User: The target is a bacterial HpcH/HpaI aldolase/citrate lyase domain-containing protein.

Target sequence: MLTSPLRLLFITNQPEVAAYVCARGVDRVFVDLEVLGKHERQGHLDTVISRHSLADVTRVRESVPPGKLLVRVNPVNPGSAEEVDEVLRRGADVVMLPMFRTPAEVETFCALVAGRARVCLLVETLGAMESLGRFSGCAASTRSTSG

Starting nanobody, numbered sequentially like the target: QVQLQESGGGLVQAGGSLTLSCAVSGLTFSNYIFGWFRQAPGKEREFVAAIFGLTGITYYTDSVKGRFTISRDNAKNTVFLQMNSLKPEDTAVYYCAAESIFSVTVFTEPEDMRYWGQGTQVTVSS

The predicted pose of the binder on its target:
């Protein structure tokens, strides 16, 4: 049985913080563009929802070594093609799909990325779990990483 | 046990056509992406084409666009590669490969594919 290595992710949109944590051994800096559906998922009305932008991807890219920039995009929606293209143009090394429920959404997303970056899947819905069978334990992320 | 078996390779003259088949067993077709890769003598294995098992969306490397068509028959658990307008530079061993859509990261990279066939030789004479 092969044991997957533990990867440390650090969420920030601050380039100085990103550079600092990368120098300290963080595996990936995490820029979070997901906004769709977040309000529905919070059990309390949080007055603070993490909000990062496409501009943050560009700024953080400048401070993060190749291979270490992860961007979470929105769930598959009519604007996904443009969002994925913009995120890739700005240098994302890994693109994470949240809140997927069906294999068709995964296929659509993979096709949008088209091999231009690594795809990481976040398993967080009942439909996603049923599609995978028993693949739990991808805390911080359910990853579709090489090997 | 998952098995992929290619067939249909052979010798063909430049400008000719050939159809490769990949018989697939031991997996749920709609949960997988299928690819054709090729390896010419002395070169690394390279991506040719892919098809998603559920939606049928396809993707091709630039050098084969317009000449090659990947397709599948879910009822027969078979993936096909129709190769037209063949060139000598298409000479290679062609491999069928598969990976779960939930595990794949970069479907154009050979190291991201878990299951492989044994390969079938395609030789294009000038």

Advisor: Every structure here, and every gain, loss or tie, is a computational estimate rather than a measurement.

User: Does swapping T to L at position 55, in CDR2, compromise predicted binding?

Advisor: No, it roughly matches the starting design, which remains the parent for the next step. T55 lies against target A104 and E107, hydrogen-bonding to E107 through both backbone and side chain. Leucine keeps the backbone bond and E107 packing, while binder G56 gains a backbone bond to E107, perhaps offsetting the lost hydroxyl.

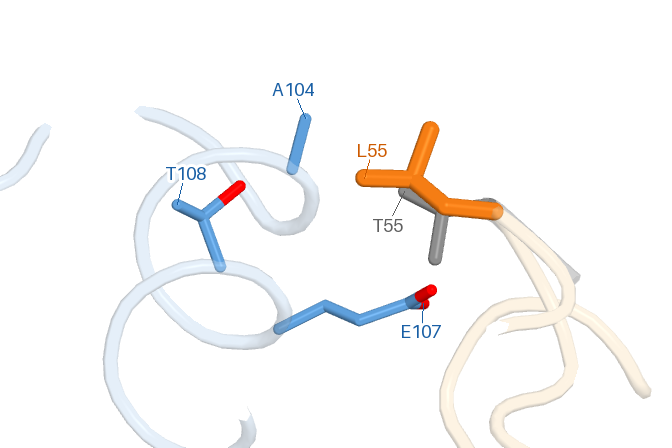
T to L at position 55 near target A104, E107 and T108, with the old side chain gray, the new orange and target residues blue. These views use one predicted model apiece and draw its polar contacts as dashes; some don't hold up in repeat predictions, and the text doesn't count them.

User: Would T to R at position 105, in CDR3, make a stronger or weaker candidate?

Advisor: Weaker, by prediction, so T105 stays. Its backbone hydrogen-bonds to that of V119 in a target strand, but the arginine variant has no reliable placement. A long, positive side chain may sit badly beside target R118.

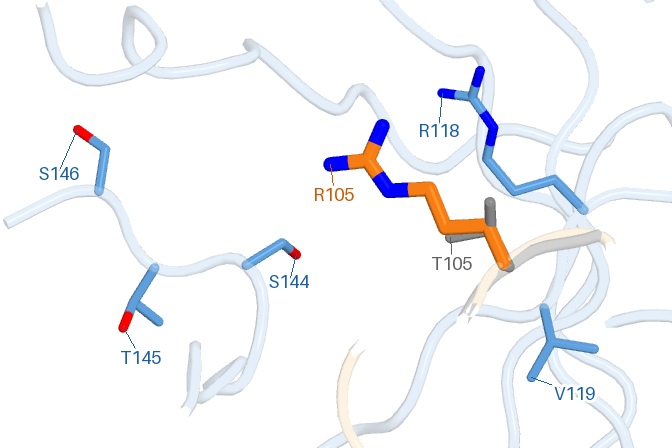
T to R at position 105, with target R118, V119 and S144 to S146.

User: Does V to Y at position 106 reduce the binder's hold?

Advisor: Yes, the predicted hold is greatly reduced, and the swap is dropped. This CDR3 valine rests against target G115 and R118. With tyrosine, no dependable binding arrangement emerges, possibly because the ring is too bulky.

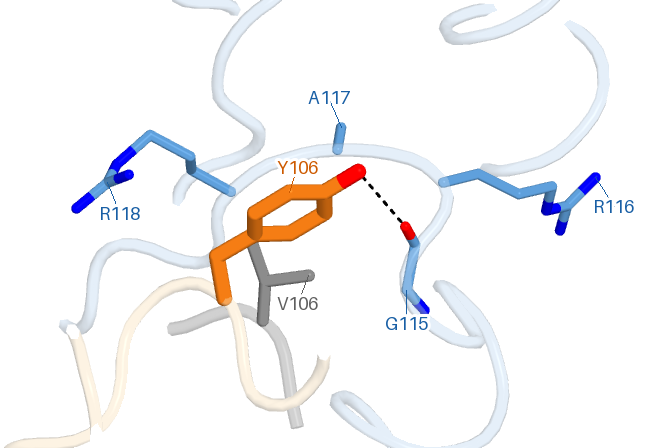
V to Y at position 106, with target G115 to R118.

User: Does F to H at position 52 compromise binding?

Advisor: Yes, severely in the prediction, so F52 stays. Its ring extends from CDR2 across E107, C110 and A111 on a target helix. The histidine variant cannot be placed with confidence; a smaller, more polar ring probably covers this patch poorly.

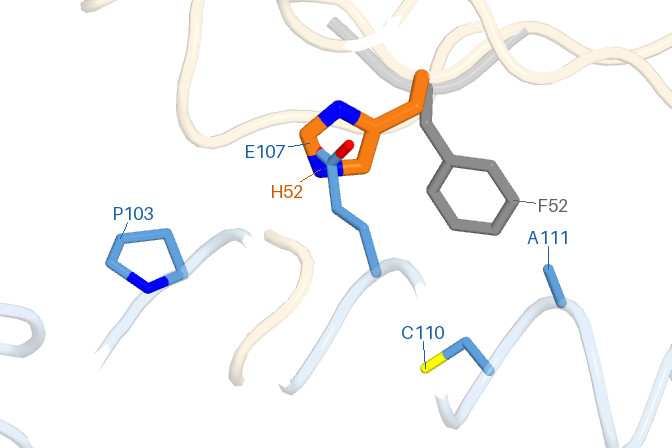
F to H at position 52, laid onto the parent's pose, with target P103, E107, C110 and A111.

User: Is V to L at position 104, in CDR3, a stronger or weaker prospect?

Advisor: Weaker, the model suggests, and the parent stands. Binder V104 only grazes target V119, yet leucine leaves the docking uncertain. So light a contact doesn't explain the loss.

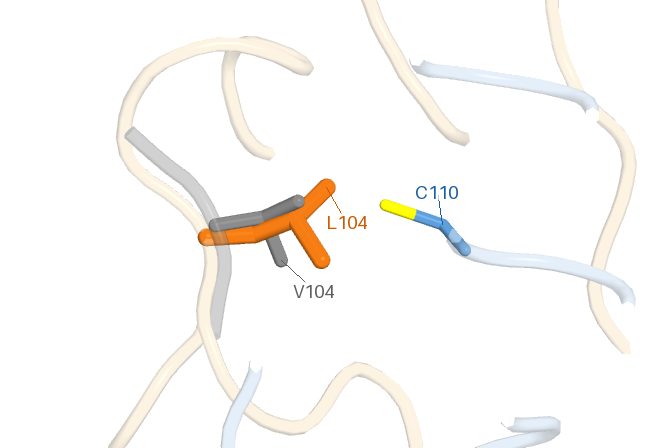
V to L at position 104, with target C110.

User: Does I to L at position 57, in CDR2, loosen the hold?

Advisor: No, the predicted hold is about the same, and I57 stays. Isoleucine sits against target A111, whereas leucine just brushes E107, T108 and A111. Snug packing here appears dispensable.

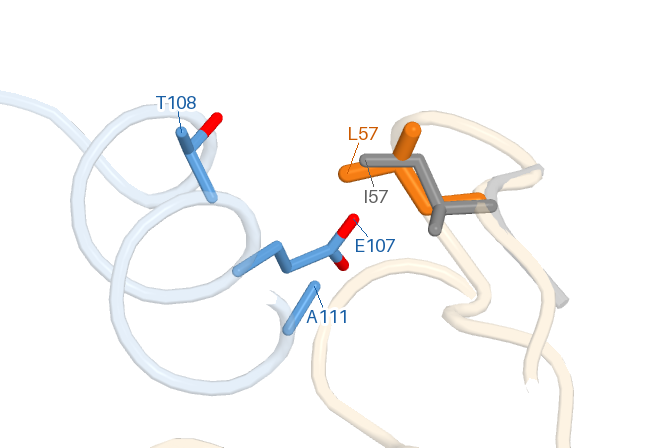
I to L at position 57, with target E107, T108 and A111.

User: Does V to N at position 106 compromise binding?

Advisor: No, it is a predicted improvement and becomes the parent. Asparagine gives up valine's packing on target R118, but still touches G115 and hydrogen-bonds to its backbone. R118 now forms a hydrogen bond with binder T105 and a salt bridge with binder D112. A compact amide seems to suit this target loop better than valine or tyrosine.

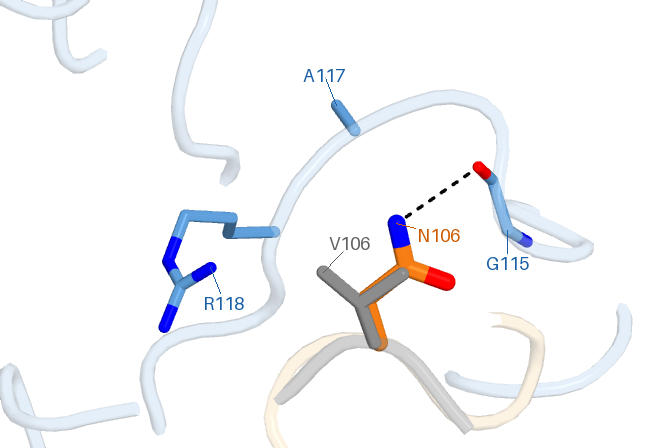
V to N at position 106, with target G115, A117 and R118.

User: Would N to G at position 31, in CDR1, be stronger or weaker?

Advisor: Stronger, as modelled, and it is carried forward. N31 leans on target F135, while glycine scarcely reaches it. The contacts don't account for the gain, though glycine may let the loop settle more easily.

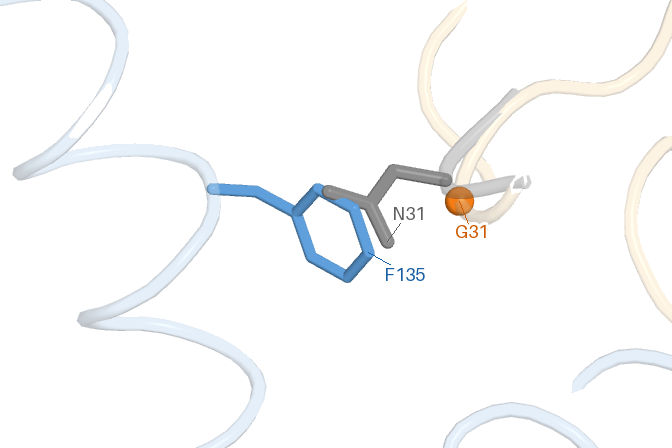
N to G at position 31, with target F135.

User: Do L to S at position 54 and Y to L at position 59, together in CDR2, reduce the hold?

Advisor: No, the predicted hold becomes firmer, and both join the parent. Serine loses leucine's packing on target P103 and A104, keeps the backbone bond to E107 and adds a side-chain bond to that glutamate. At 59, tyrosine's contact with target A114 gives way to leucine's with A111. Neither swap can be credited alone.

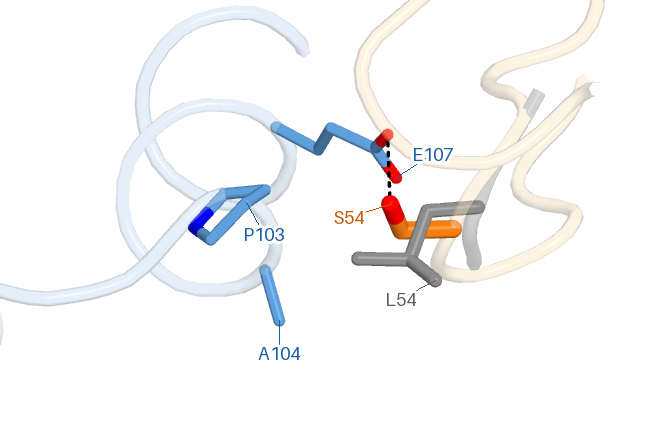
L to S at position 54, with target P103, A104 and E107.

User: Does F to R at position 52 compromise binding?

Advisor: Yes, the predicted loss is large, so F52 is retained. Arginine might in principle pair with target E107, but the variant finds no convincing position. As with histidine, the likely cost is losing a nonpolar ring over target C110 and A111.

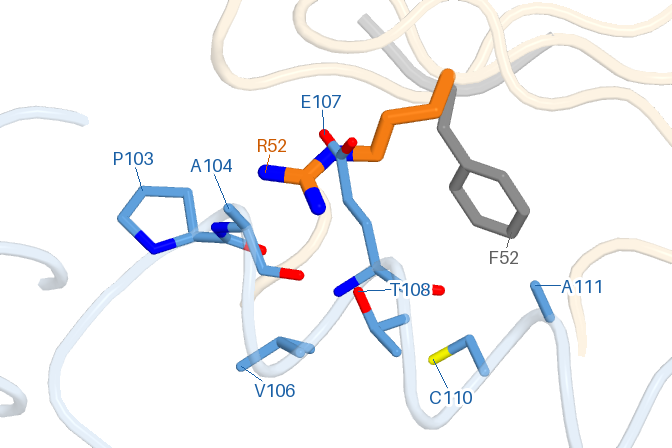
F to R at position 52, laid onto the parent's pose, with target residues including E107, C110 and A111.

User: Would S to N at position 30, with S to L at position 54, be stronger or weaker?

Advisor: Neither; they are predicted to be about equivalent to the parent, which stands. In CDR1, S30 touches target F135, while asparagine makes no lasting contact. L54 regains target P103 and A104 but loses serine's side-chain bond to E107. Packing and hydrogen bonding may be interchangeable at 54, though the paired swap clouds that inference.

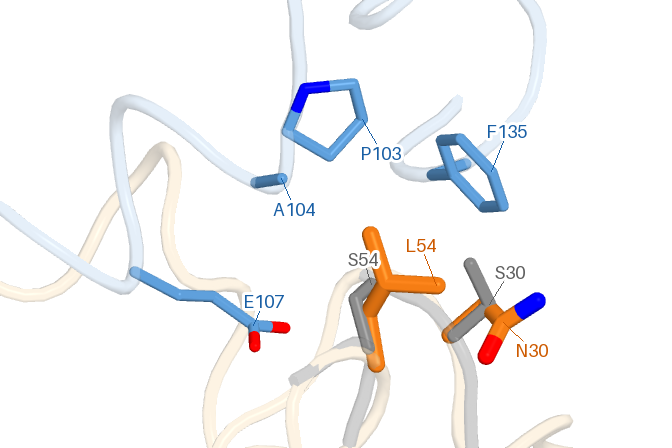
S to L at position 54 and S to N at position 30, with target P103, A104, E107 and F135.

User: Does F to M at position 102, in CDR3, weaken the hold?

Advisor: No, the modelled hold is essentially unaffected, and F102 stays. Its ring nestles among target F100, P103, V106, S131, L132 and F135. Methionine keeps F100, S131 and L132 and reaches L121, while binder F107 picks up target C110. This largely hydrophobic pocket apparently accepts a flexible nonpolar chain too.

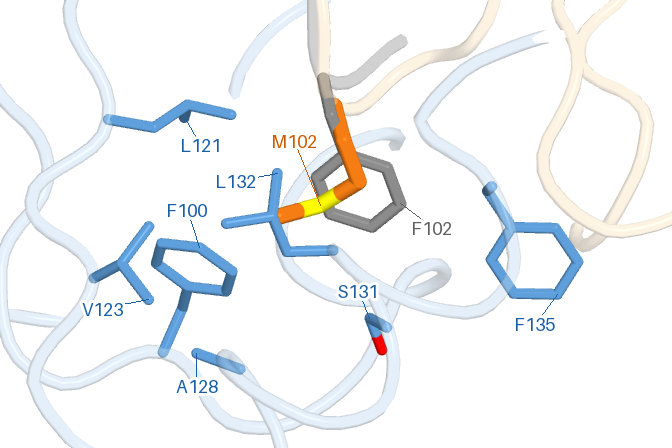
F to M at position 102, with target residues including F100, L121, L132 and F135.

User: Does T to S at position 105 compromise binding?

Advisor: No, it is predicted to match the parent and isn't adopted. Serine preserves both the hydrogen bond to target R118 and the backbone pairing with V119, and binder Y32 gains contact with target F135. Threonine's methyl seems to add little.

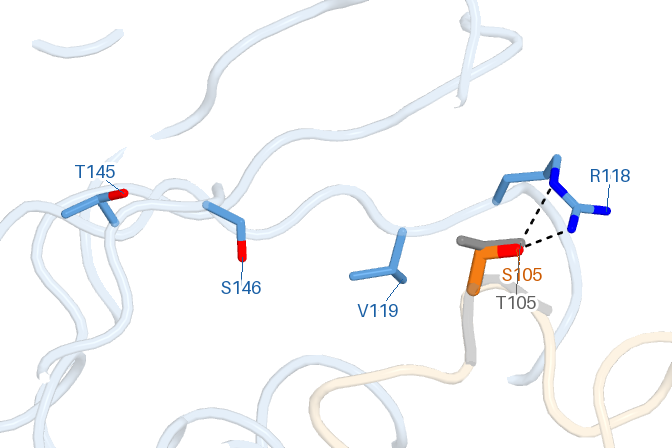
T to S at position 105, with target R118, V119, T145 and S146.

User: Is F to K at position 107, in CDR3, stronger or weaker?

Advisor: Weaker, according to the prediction, so it is set aside. F107 rests on target A114; lysine instead meets C110, and the binder shifts. Binder F102, V104 and T108 gain contacts with target L121, C120 and G115 respectively, without making up the loss. Charge may be unwelcome on this nonpolar surface.

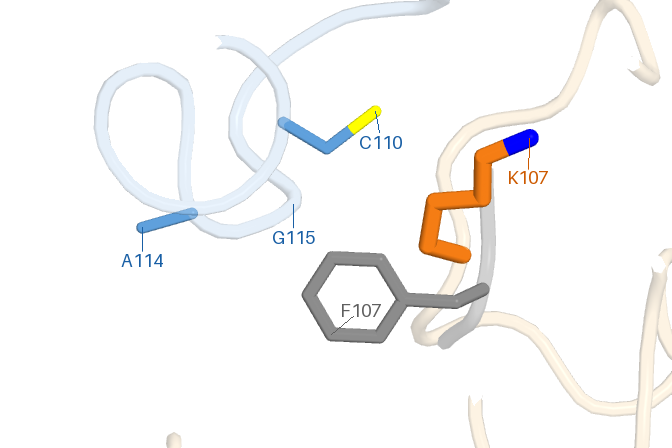
F to K at position 107, with target C110, A114 and G115.

User: Does G to Y at position 56, in CDR2, reduce the hold?

Advisor: No, the predicted hold hardly changes, and G56 stays. Glycine only skims target E107, and tyrosine makes no consistent contact, so its ring probably points into solvent.

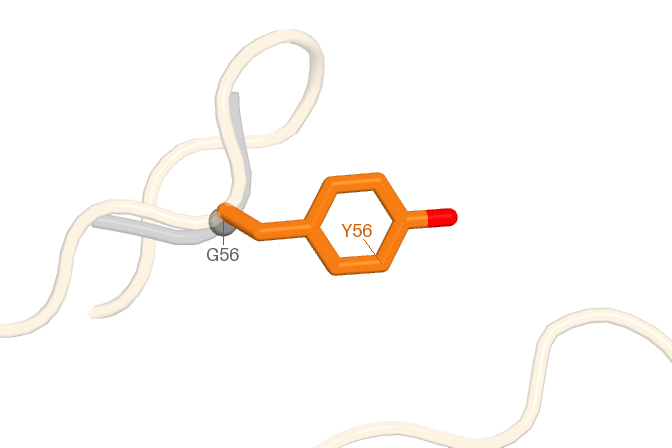
G to Y at position 56, with no target residue close enough to draw.

User: Does T to G at position 105 compromise binding?

Advisor: No, the prediction is about level, so T105 remains. Glycine loses the bond to target R118 but keeps the backbone pairing with V119, and binder F102 gains target L121. Taken with serine and arginine, this suggests that the backbone does the work and the side chain mainly needs to fit.

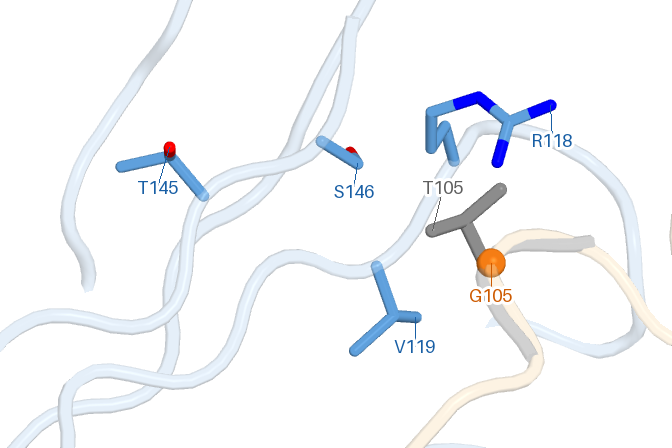
T to G at position 105, with target R118, V119, T145 and S146.

User: Would F to L at position 107 be stronger or weaker?

Advisor: Neither, as modelled, and F107 stays. Leucine loses the contact with target A114 and just brushes C110. That supports the idea that lysine's charge, more than the missing ring, causes its trouble.

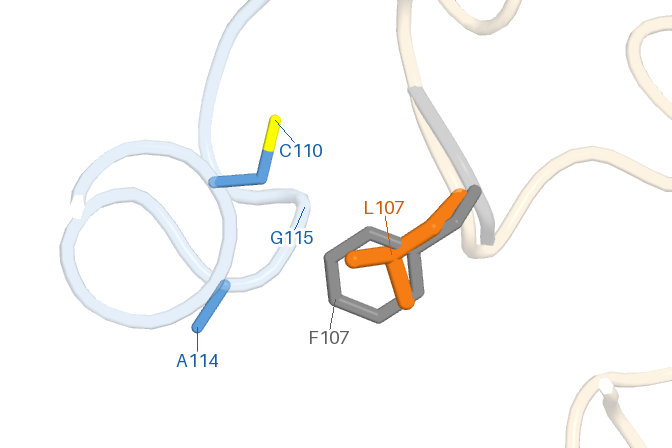
F to L at position 107, with target C110, A114 and G115.

User: Which design comes out best, and what does this target want?

Advisor: The best carries N to G at position 31, L to S at position 54, Y to L at position 59 and V to N at position 106. It is predicted to bind far better than the start, with moderate confidence in the interface.

Final sequence: QVQLQESGGGLVQAGGSLTLSCAVSGLTFSGYIFGWFRQAPGKEREFVAAIFGSTGITLYTDSVKGRFTISRDNAKNTVFLQMNSLKPEDTAVYYCAAESIFSVTNFTEPEDMRYWGQGTQVTVSS

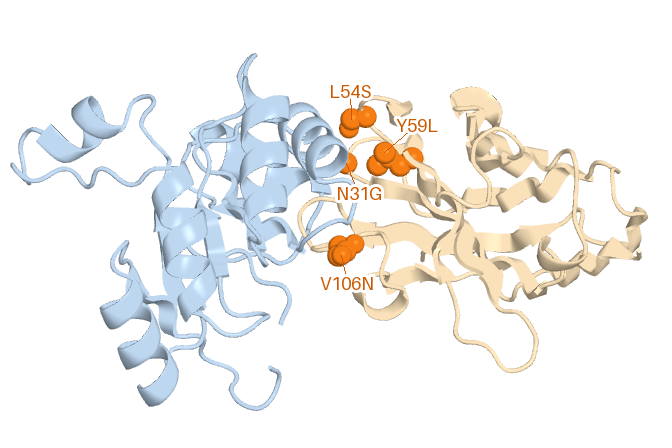
The whole final complex, with the target pale blue, the binder pale orange and side chains that differ from the start as orange spheres.

Along the target helix, the predictions favor phenylalanine at binder position 52 over E107, C110 and A111, with S54 and T55 hydrogen-bonding to E107 and nonpolar I57 and L59 against A111. In CDR1, they prefer glycine to asparagine at 31.

In CDR3, they favor phenylalanine or methionine at 102 for the pocket around target F100 and L132, and a small residue at 105 whose backbone pairs with target V119. Asparagine suits 106, bonding to target G115 while binder D112 pairs with target R118, and 107 takes phenylalanine or leucine.

They argue against histidine or arginine at 52, leucine at 104, arginine at 105, tyrosine at 106 and lysine at 107.